# Substitutions in a minibinder directed at a DUF4168 domain-containing protein

The target was a DUF4168 domain-containing protein from Hymenobacteraceae.

Target sequence: MMNTLLKNLLICAGLLLTLAAQGQDLKNNPRLQERLLQVKLREIQKTLMLSDDKMKALTPIYKRYDNEITTIHKNRQVKGQGTNINNLTSEEADKLVVQQLDNAVKMSTVRKNYYSEFKTVLTPQQVMAMFRAEAQIRRRVMMEMRRRLENRTK

Starting minibinder: MSEEFLEKLEILTKEVVKESFKGSGKSEEQIERIQEIVGFLVMDFREDLVGLSDEEIKNYIKYLVYYLRGAKQDDPYDEGEDD

The two are predicted to dock like this:
Amino acid sequence: MMNTLLKNLLICAGLLLTLAAQGQDLKNNPRLQERLLQVKLREIQKTLMLSDDKMKALTPIYKRYDNEITTIHKNRQVKGQGTNINNLTSEEADKLVVQQLDNAVKMSTVRKNYYSEFKTVLTPQQVMAMFRAEAQIRRRVMMEMRRRLENRTK
Amino acid sequence: MSEEFLEKLEILTKEVVKESFKGSGKSEEQIERIQEIVGFLVMDFREDLVGLSDEEIKNYIKYLVYYLRGAKQDDPYDEGEDD
Repeated sequence: MMNTLLKNLLICAGLLLTLAAQGQDLKNNPRLQERLLQVKLREIQKTLMLSDDKMKALTPIYKRYDNEITTIHKNRQVKGQGTNINNLTSEEADKLVVQQLDNAVKMSTVRKNYYSEFKTVLTPQQVMAMFRAEAQIRRRVMMEMRRRLENRTK
Repeated sequence: MSEEFLEKLEILTKEVVKESFKGSGKSEEQIERIQEIVGFLVMDFREDLVGLSDEEIKNYIKYLVYYLRGAKQDDPYDEGEDD
């Protein structure tokens, strides 16, 4: 029996491939952002067991929210990112610490600002589950890729 | 889809990943593992990349790398552990 995690990963991969086949003009990063948005919305509807009517009401709110979250992630300073701490100057480390703290504040602020809008459609428990679903999708994709890599090396 | 195109995707993926983790302190083995993981997704999404210039393909892969890295330190709801 295929477990739920593998089934969800196959659905995510299939949905992304299906969206790519729709013939959208994909000359830049917004194409991938839109595909990931659609995957997130479908996972949210499934996980929260939302009716089509509730999804229709949620989608415009979630799209604006997701755009702000993605903008924060895209604006990360690239220089020094991922550098071993021992290889950083004090100035470089200071900038990275400030950036990480600033981004955490920005992320929480966006979520707090949108919470009142989300509550017009969702219960607090559903909002909590929705916020966690984004990280779950990423982790599930990473786990499937690690599984593929392990199968190649065997 | 041409073998030349698929080989180009592999080359560009390796370049983007290496550049994205430059100065990270990761070993060559760690970077190679990340290159293979990202490569699986690039191959899954290869139809998106048909007809794009090399620079457009690199930008697509850069955004994919960004998505996979997550924002654990920036995002209190990202509870997963990375490699």

All structures and binding changes described here were predicted by computation, and none was measured in the laboratory.

## Helices 2 and 3 and the acidic tail

In trial 1, Y66W in binder helix 3 was predicted to leave binding essentially unchanged. The tyrosine had rested against target H73 and hydrogen-bonded to it. Tryptophan lost that bond but lay against both H73 and K74, while binder Y63 lost contact with target T70. The gains and losses may have cancelled, and the starting design remained the template, the best design so far.

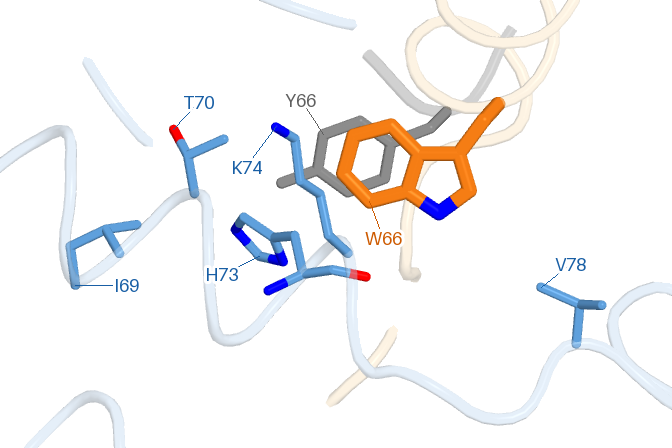
Y66W near target T70, H73 and K74, with the old side chain in gray, the new one in orange and target residues in blue. These views use one predicted model apiece and draw its polar contacts as dashes; the description keeps to bonds found in a majority of the models.

Trial 2 placed E81Y in the binder's C-terminal tail, with no appreciable effect on predicted binding. The glutamate had only grazed target R139 and R146, and tyrosine found no lasting partner. A few contacts appeared elsewhere, including a backbone hydrogen bond between binder G23 and target N84, but the substitution was not retained.

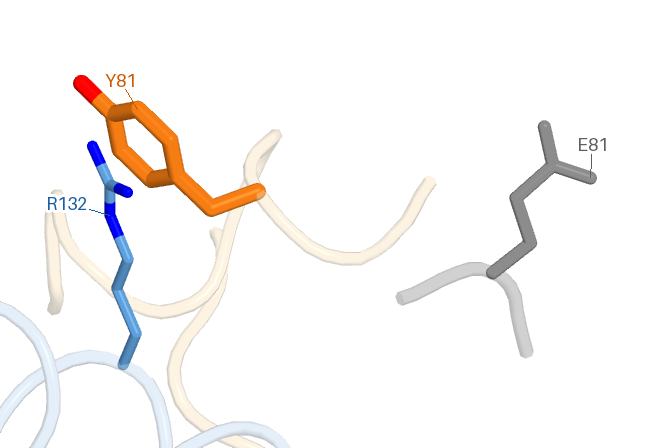
E81Y with target R132, the old binder superimposed on the new pose.

L68Q, in trial 3, was predicted to impair binding. This helix 3 leucine had lain against target M142 while its backbone hydrogen-bonded to R138. The variant could not be placed reliably, so its contacts are unknown, but a polar amide is plausibly a poor partner for methionine.

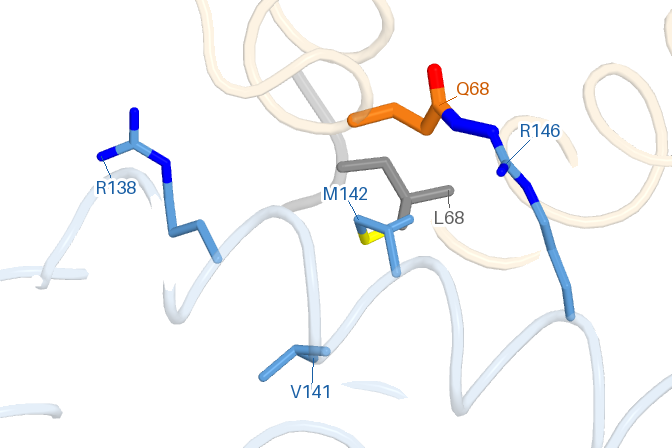
L68Q beside target R138, V141, M142 and R146.

Predicted binding stayed about level with F40I in trial 4. From helix 2, the phenylalanine had covered target M145, R148, L149 and R152, and isoleucine reached all but R152. Binder Y66 also lost its contacts with target H73, and Y67 its packing against R138. A smaller hydrophobic side chain apparently sufficed, but the template kept F40.

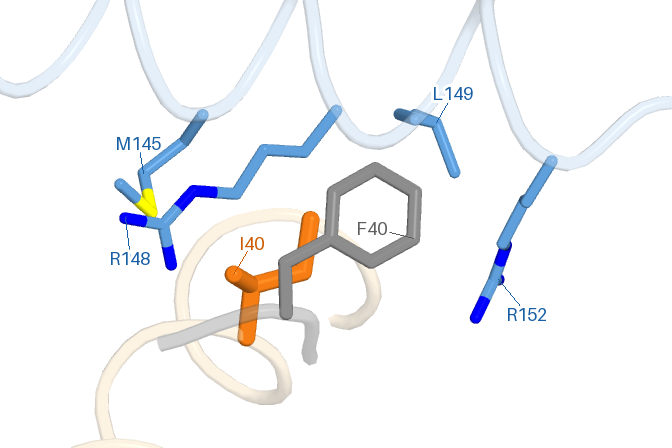
F40I against target M145, R148, L149 and R152.

Trial 5 tested L64H in helix 3, which was predicted to impair binding. The leucine had made a nonpolar contact with target L32, whereas the variant had no dependable pose. The more polar imidazole probably suited this hydrophobic site less well.

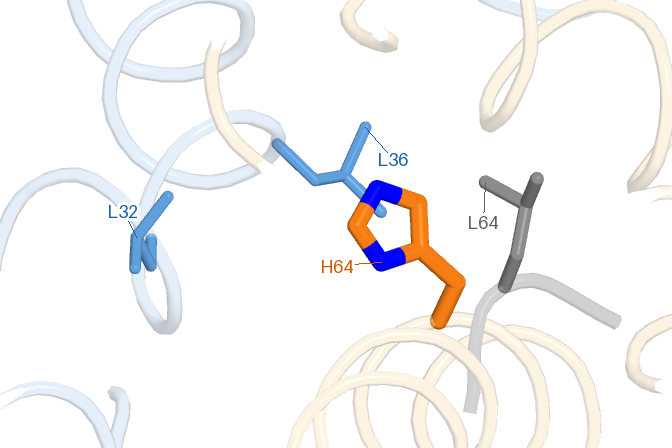
L64H near target L32 and L36.

In trial 6, the charge reversal E81K made little difference to predicted binding and was set aside. Lysine only brushed target R139, as glutamate had, and binder Y66 lost its hydrogen bond to target H73. Together with trial 2, this suggested that position 81 contributed little.

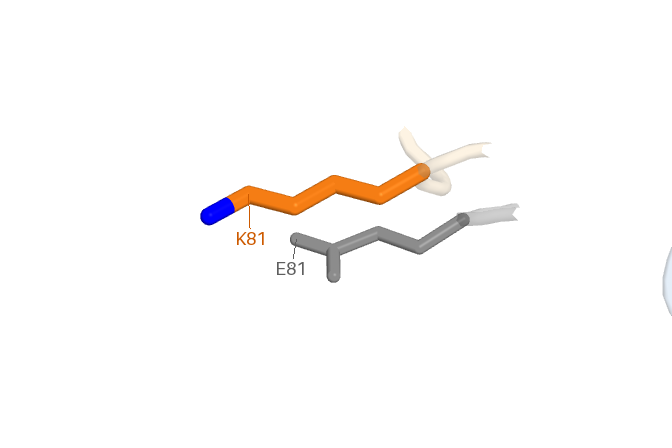
E81K, with no target residue close enough to be drawn.

Binding was predicted to be impaired by D48V in trial 7. This helix 2 aspartate had formed a salt bridge with target R35 and, through its backbone, a hydrogen bond to R31. No trustworthy complex emerged for the variant. Valine cannot pair with arginine, so loss of the salt bridge was a likely cause.

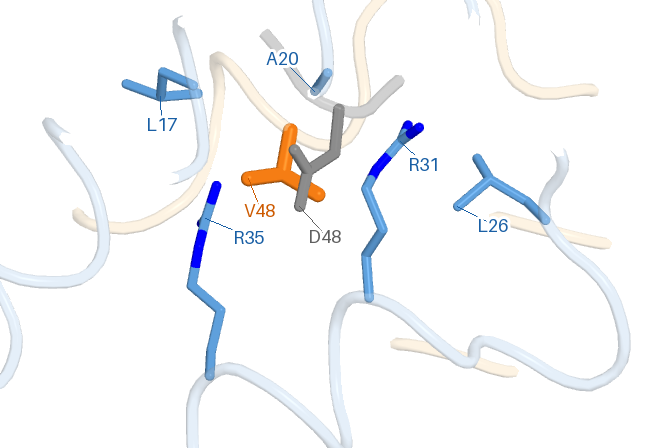
D48V with target L17, A20, L26, R31 and R35.

Trial 8 introduced P76Q into the tail and was predicted to impair binding. The proline had made only glancing contact with target S108 and R111, and the variant's placement was uncertain, so contacts did not explain the result. Proline's rigidity may have helped position binder D75 and Y77, both of which engaged R111.

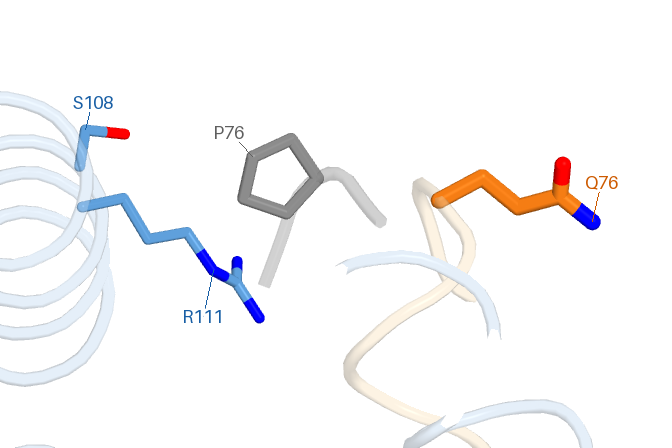
P76Q near target S108 and R111, the variant superimposed on the earlier design's pose.

For L41M in trial 9, the prediction was impaired binding. The leucine, in helix 2, had sat against target V141 and M145, and the methionine variant settled into no reliable pose. Since both residues are hydrophobic, the site may have depended on leucine's branched shape.

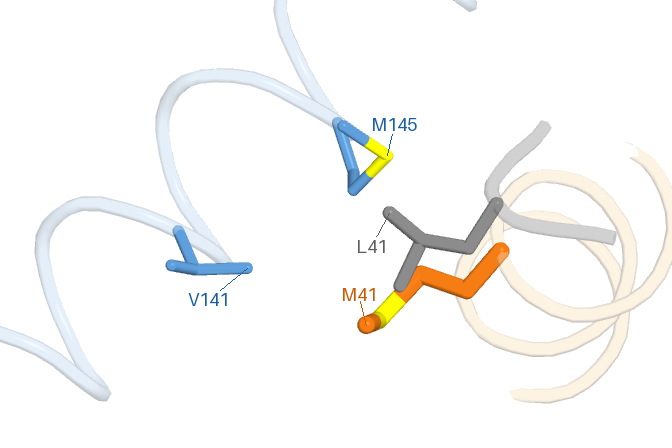
L41M beside target V141 and M145.

## The target's central loop and the flanking helices

Trial 10 combined S24Q, F45Q and D83E, which together were predicted to impair binding. Binder S24, in the loop after helix 1, had lightly touched target G82, T83 and N84; F45, in helix 2, had skimmed L17; and the terminal D83 had formed a salt bridge with R146. The variant could not be positioned with confidence, and no single substitution could be blamed.

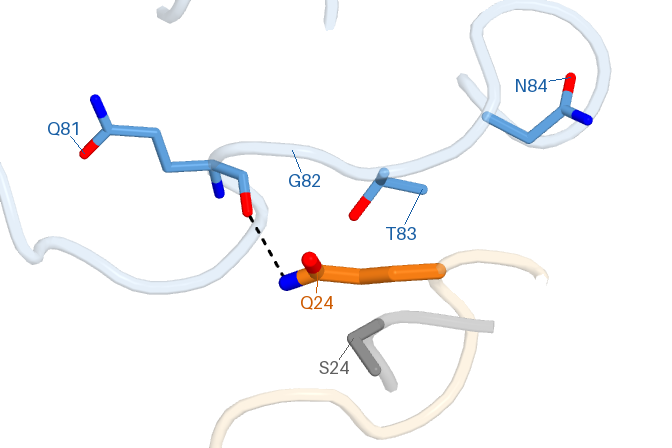
S24Q near target Q81, G82, T83 and N84.

In trial 11, R69Y in helix 3 was predicted to improve binding greatly. Arginine had lain against target Q81, whereas tyrosine met M142, and the binder's pose shifted. Binder S20 gained backbone hydrogen bonds with target G80 and Q81, and F21 came against Q81. Binder Y63, L64 and Y66 gave up contacts with target Q33, L32 and H73, respectively. An aromatic ring suits methionine, and removing a positive charge near an arginine-rich helix may also have helped. This variant became the template.

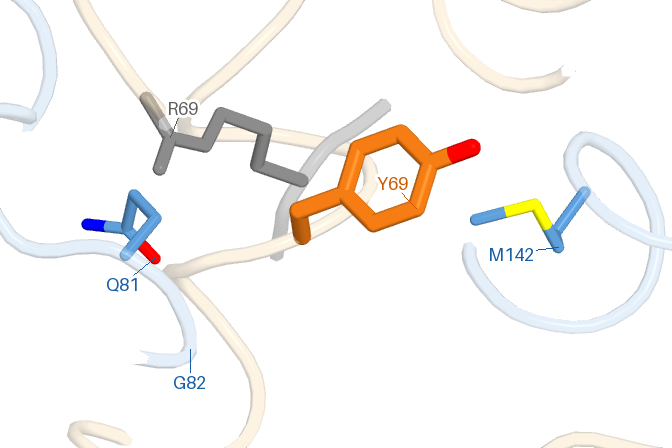
R69Y with target Q81, G82 and M142.

L41V, made on that template in trial 12, was predicted to impair binding. The shorter valine still touched target M145 but no longer reached V141. Binder L68 picked up V141, while S20 lost its backbone bond to target G80. As methionine had also fared poorly, position 41 appeared to need both the reach and the shape of leucine.

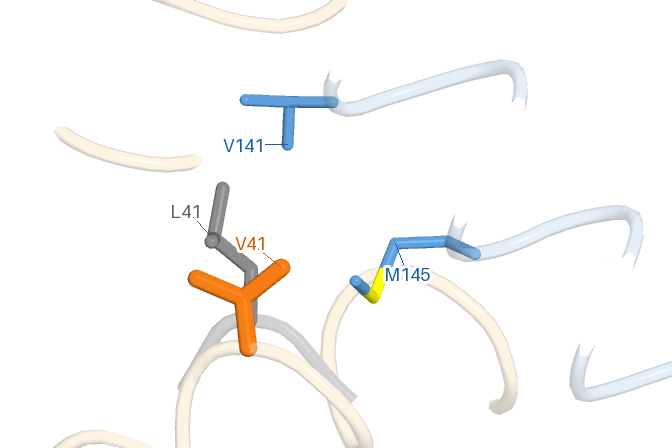
L41V beside target V141 and M145.

Trial 13 brought together G25D, N59E and Y60N and was predicted to improve binding. In the binder's loop, G25 had scarcely reached target N87, whereas D25 contacted and hydrogen-bonded to N84. In helix 3, position 59 had no steady partner before or after. Y60 had touched target L32 and bonded to the backbone of N29; N60 stayed against L32 and both contacted and bonded to N29. Binder V50 gained a backbone bond to target R31, and binder Q73 lost a bond to Q100. The new polar contacts may have contributed, although no substitution was tested alone. All three entered the template.

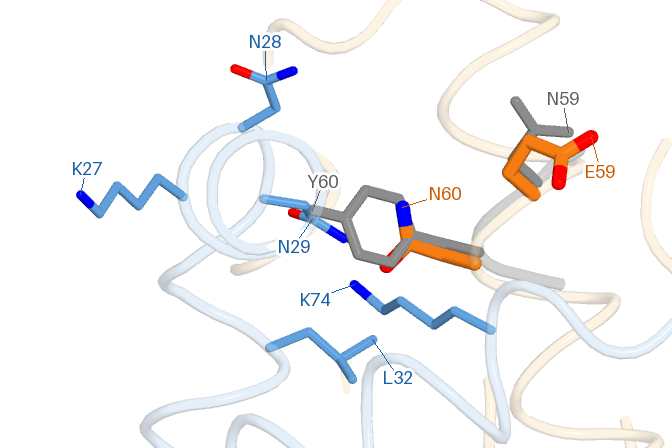
Y60N and N59E near target K27, N28, N29, L32 and K74.

Y66W returned in trial 14 and was predicted to improve binding. In this template, the tyrosine had lain against target H73 and R76 without a hydrogen bond, and tryptophan kept both contacts while adding T70. Binder F21 moved from target Q81 to V78, S24 met K79, and D25 exchanged N84 for N87. Unlike in trial 1, there was no bond to H73 to sacrifice, which may explain why the larger ring now helped. W66 was carried forward.

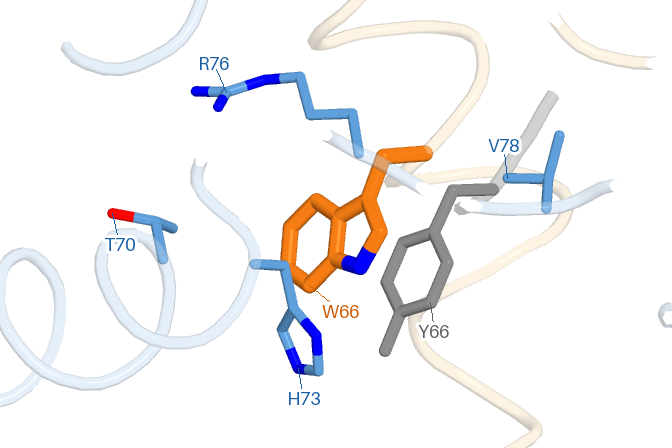
Y66W with target T70, H73, R76 and V78.

In trial 15, L41D, W66H and Y67D were together predicted to impair binding severely. Binder L41 had covered target V141 and M145, and W66 had covered T70, H73 and R76. Y67 had lain against target L36 and R138 and bonded to the latter's backbone. No credible pose remained. Putting charges into nonpolar contacts while shrinking the ring at 66 probably disrupted the packing, although the individual effects could not be separated.

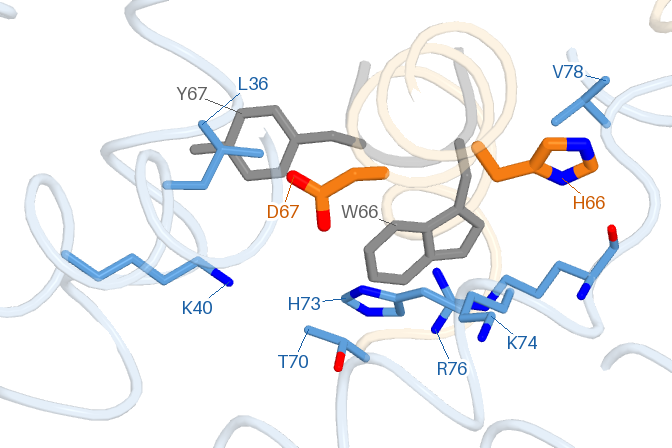
W66H and Y67D among target L36, K40, T70, H73, K74, R76 and V78.

The combination of F40V, L52Y and Y63R in trial 16 was predicted to impair binding. Valine at 40 lost target R152, as isoleucine had. In the loop after helix 2, L52 had touched only target R31, while tyrosine reached L26, N29 and R31 and hydrogen-bonded to the last two. Y63 had been surrounded by target P30, L32, Q33, L36, T70 and R76, but arginine merely grazed Q33. Elsewhere, some contacts were gained, while binder S24 and D25 lost target K79 and N87. Loss of the Y63 ring was a plausible cause, but it was not isolated.

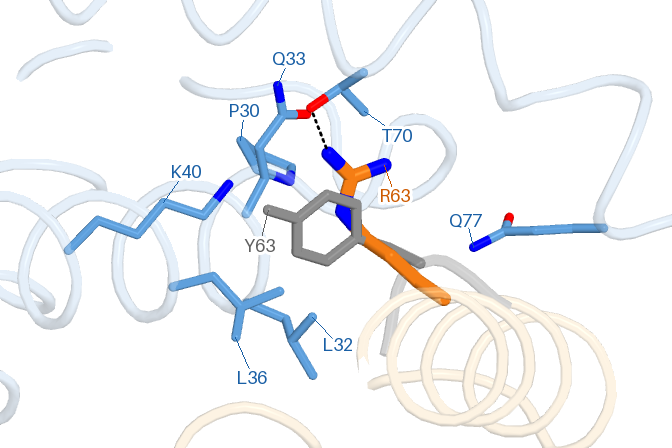
Y63R near target P30, L32, Q33, L36, K40, T70 and Q77.

## The interface as a whole

The best design came from trial 14 and carried G25D, N59E, Y60N, Y66W and R69Y. It was predicted to bind far better than the starting design, with a confidently modelled interface.

Final minibinder: MSEEFLEKLEILTKEVVKESFKGSDKSEEQIERIQEIVGFLVMDFREDLVGLSDEEIKENIKYLVWYLYGAKQDDPYDEGEDD

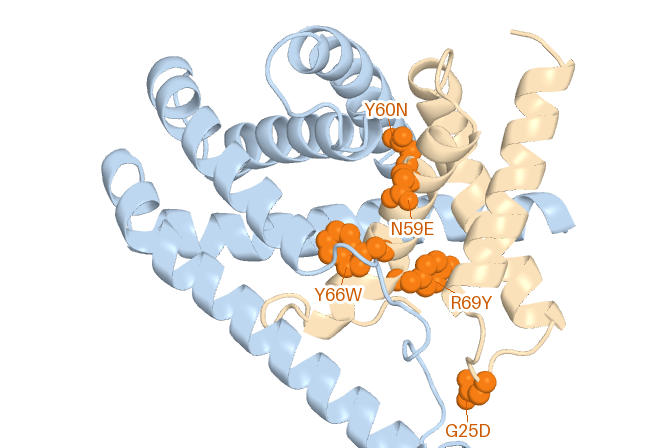
The final complex, with the target in pale blue, the binder in pale orange and side chains that differ from the start as orange spheres.

The predictions favored hydrophobic coverage of target V141, M142, M145 and L149, with leucine at binder positions 41 and 68, tyrosine at 69, and phenylalanine or isoleucine at 40. Around target L32, L36, T70 and H73, the favored designs carried L64 and the aromatic Y63 and Y67, with tryptophan at 66 helping only in the later template.

Acidic binder residues complemented the target's arginines: D48 paired with R35, D44 with R148, D75 with R111, D78 and D82 with R138, and D83 with R146. Of these, only D48 was tested alone. D25, E59 and N60 were favored as a group, and position 81 tolerated very different side chains.

The predictions argued against polar residues at binder positions 64 and 68, methionine or valine at 41, and loss of the charge at 48 or the proline at 76. Less directly, they disfavored replacing the rings at 63 and 67 with charged side chains.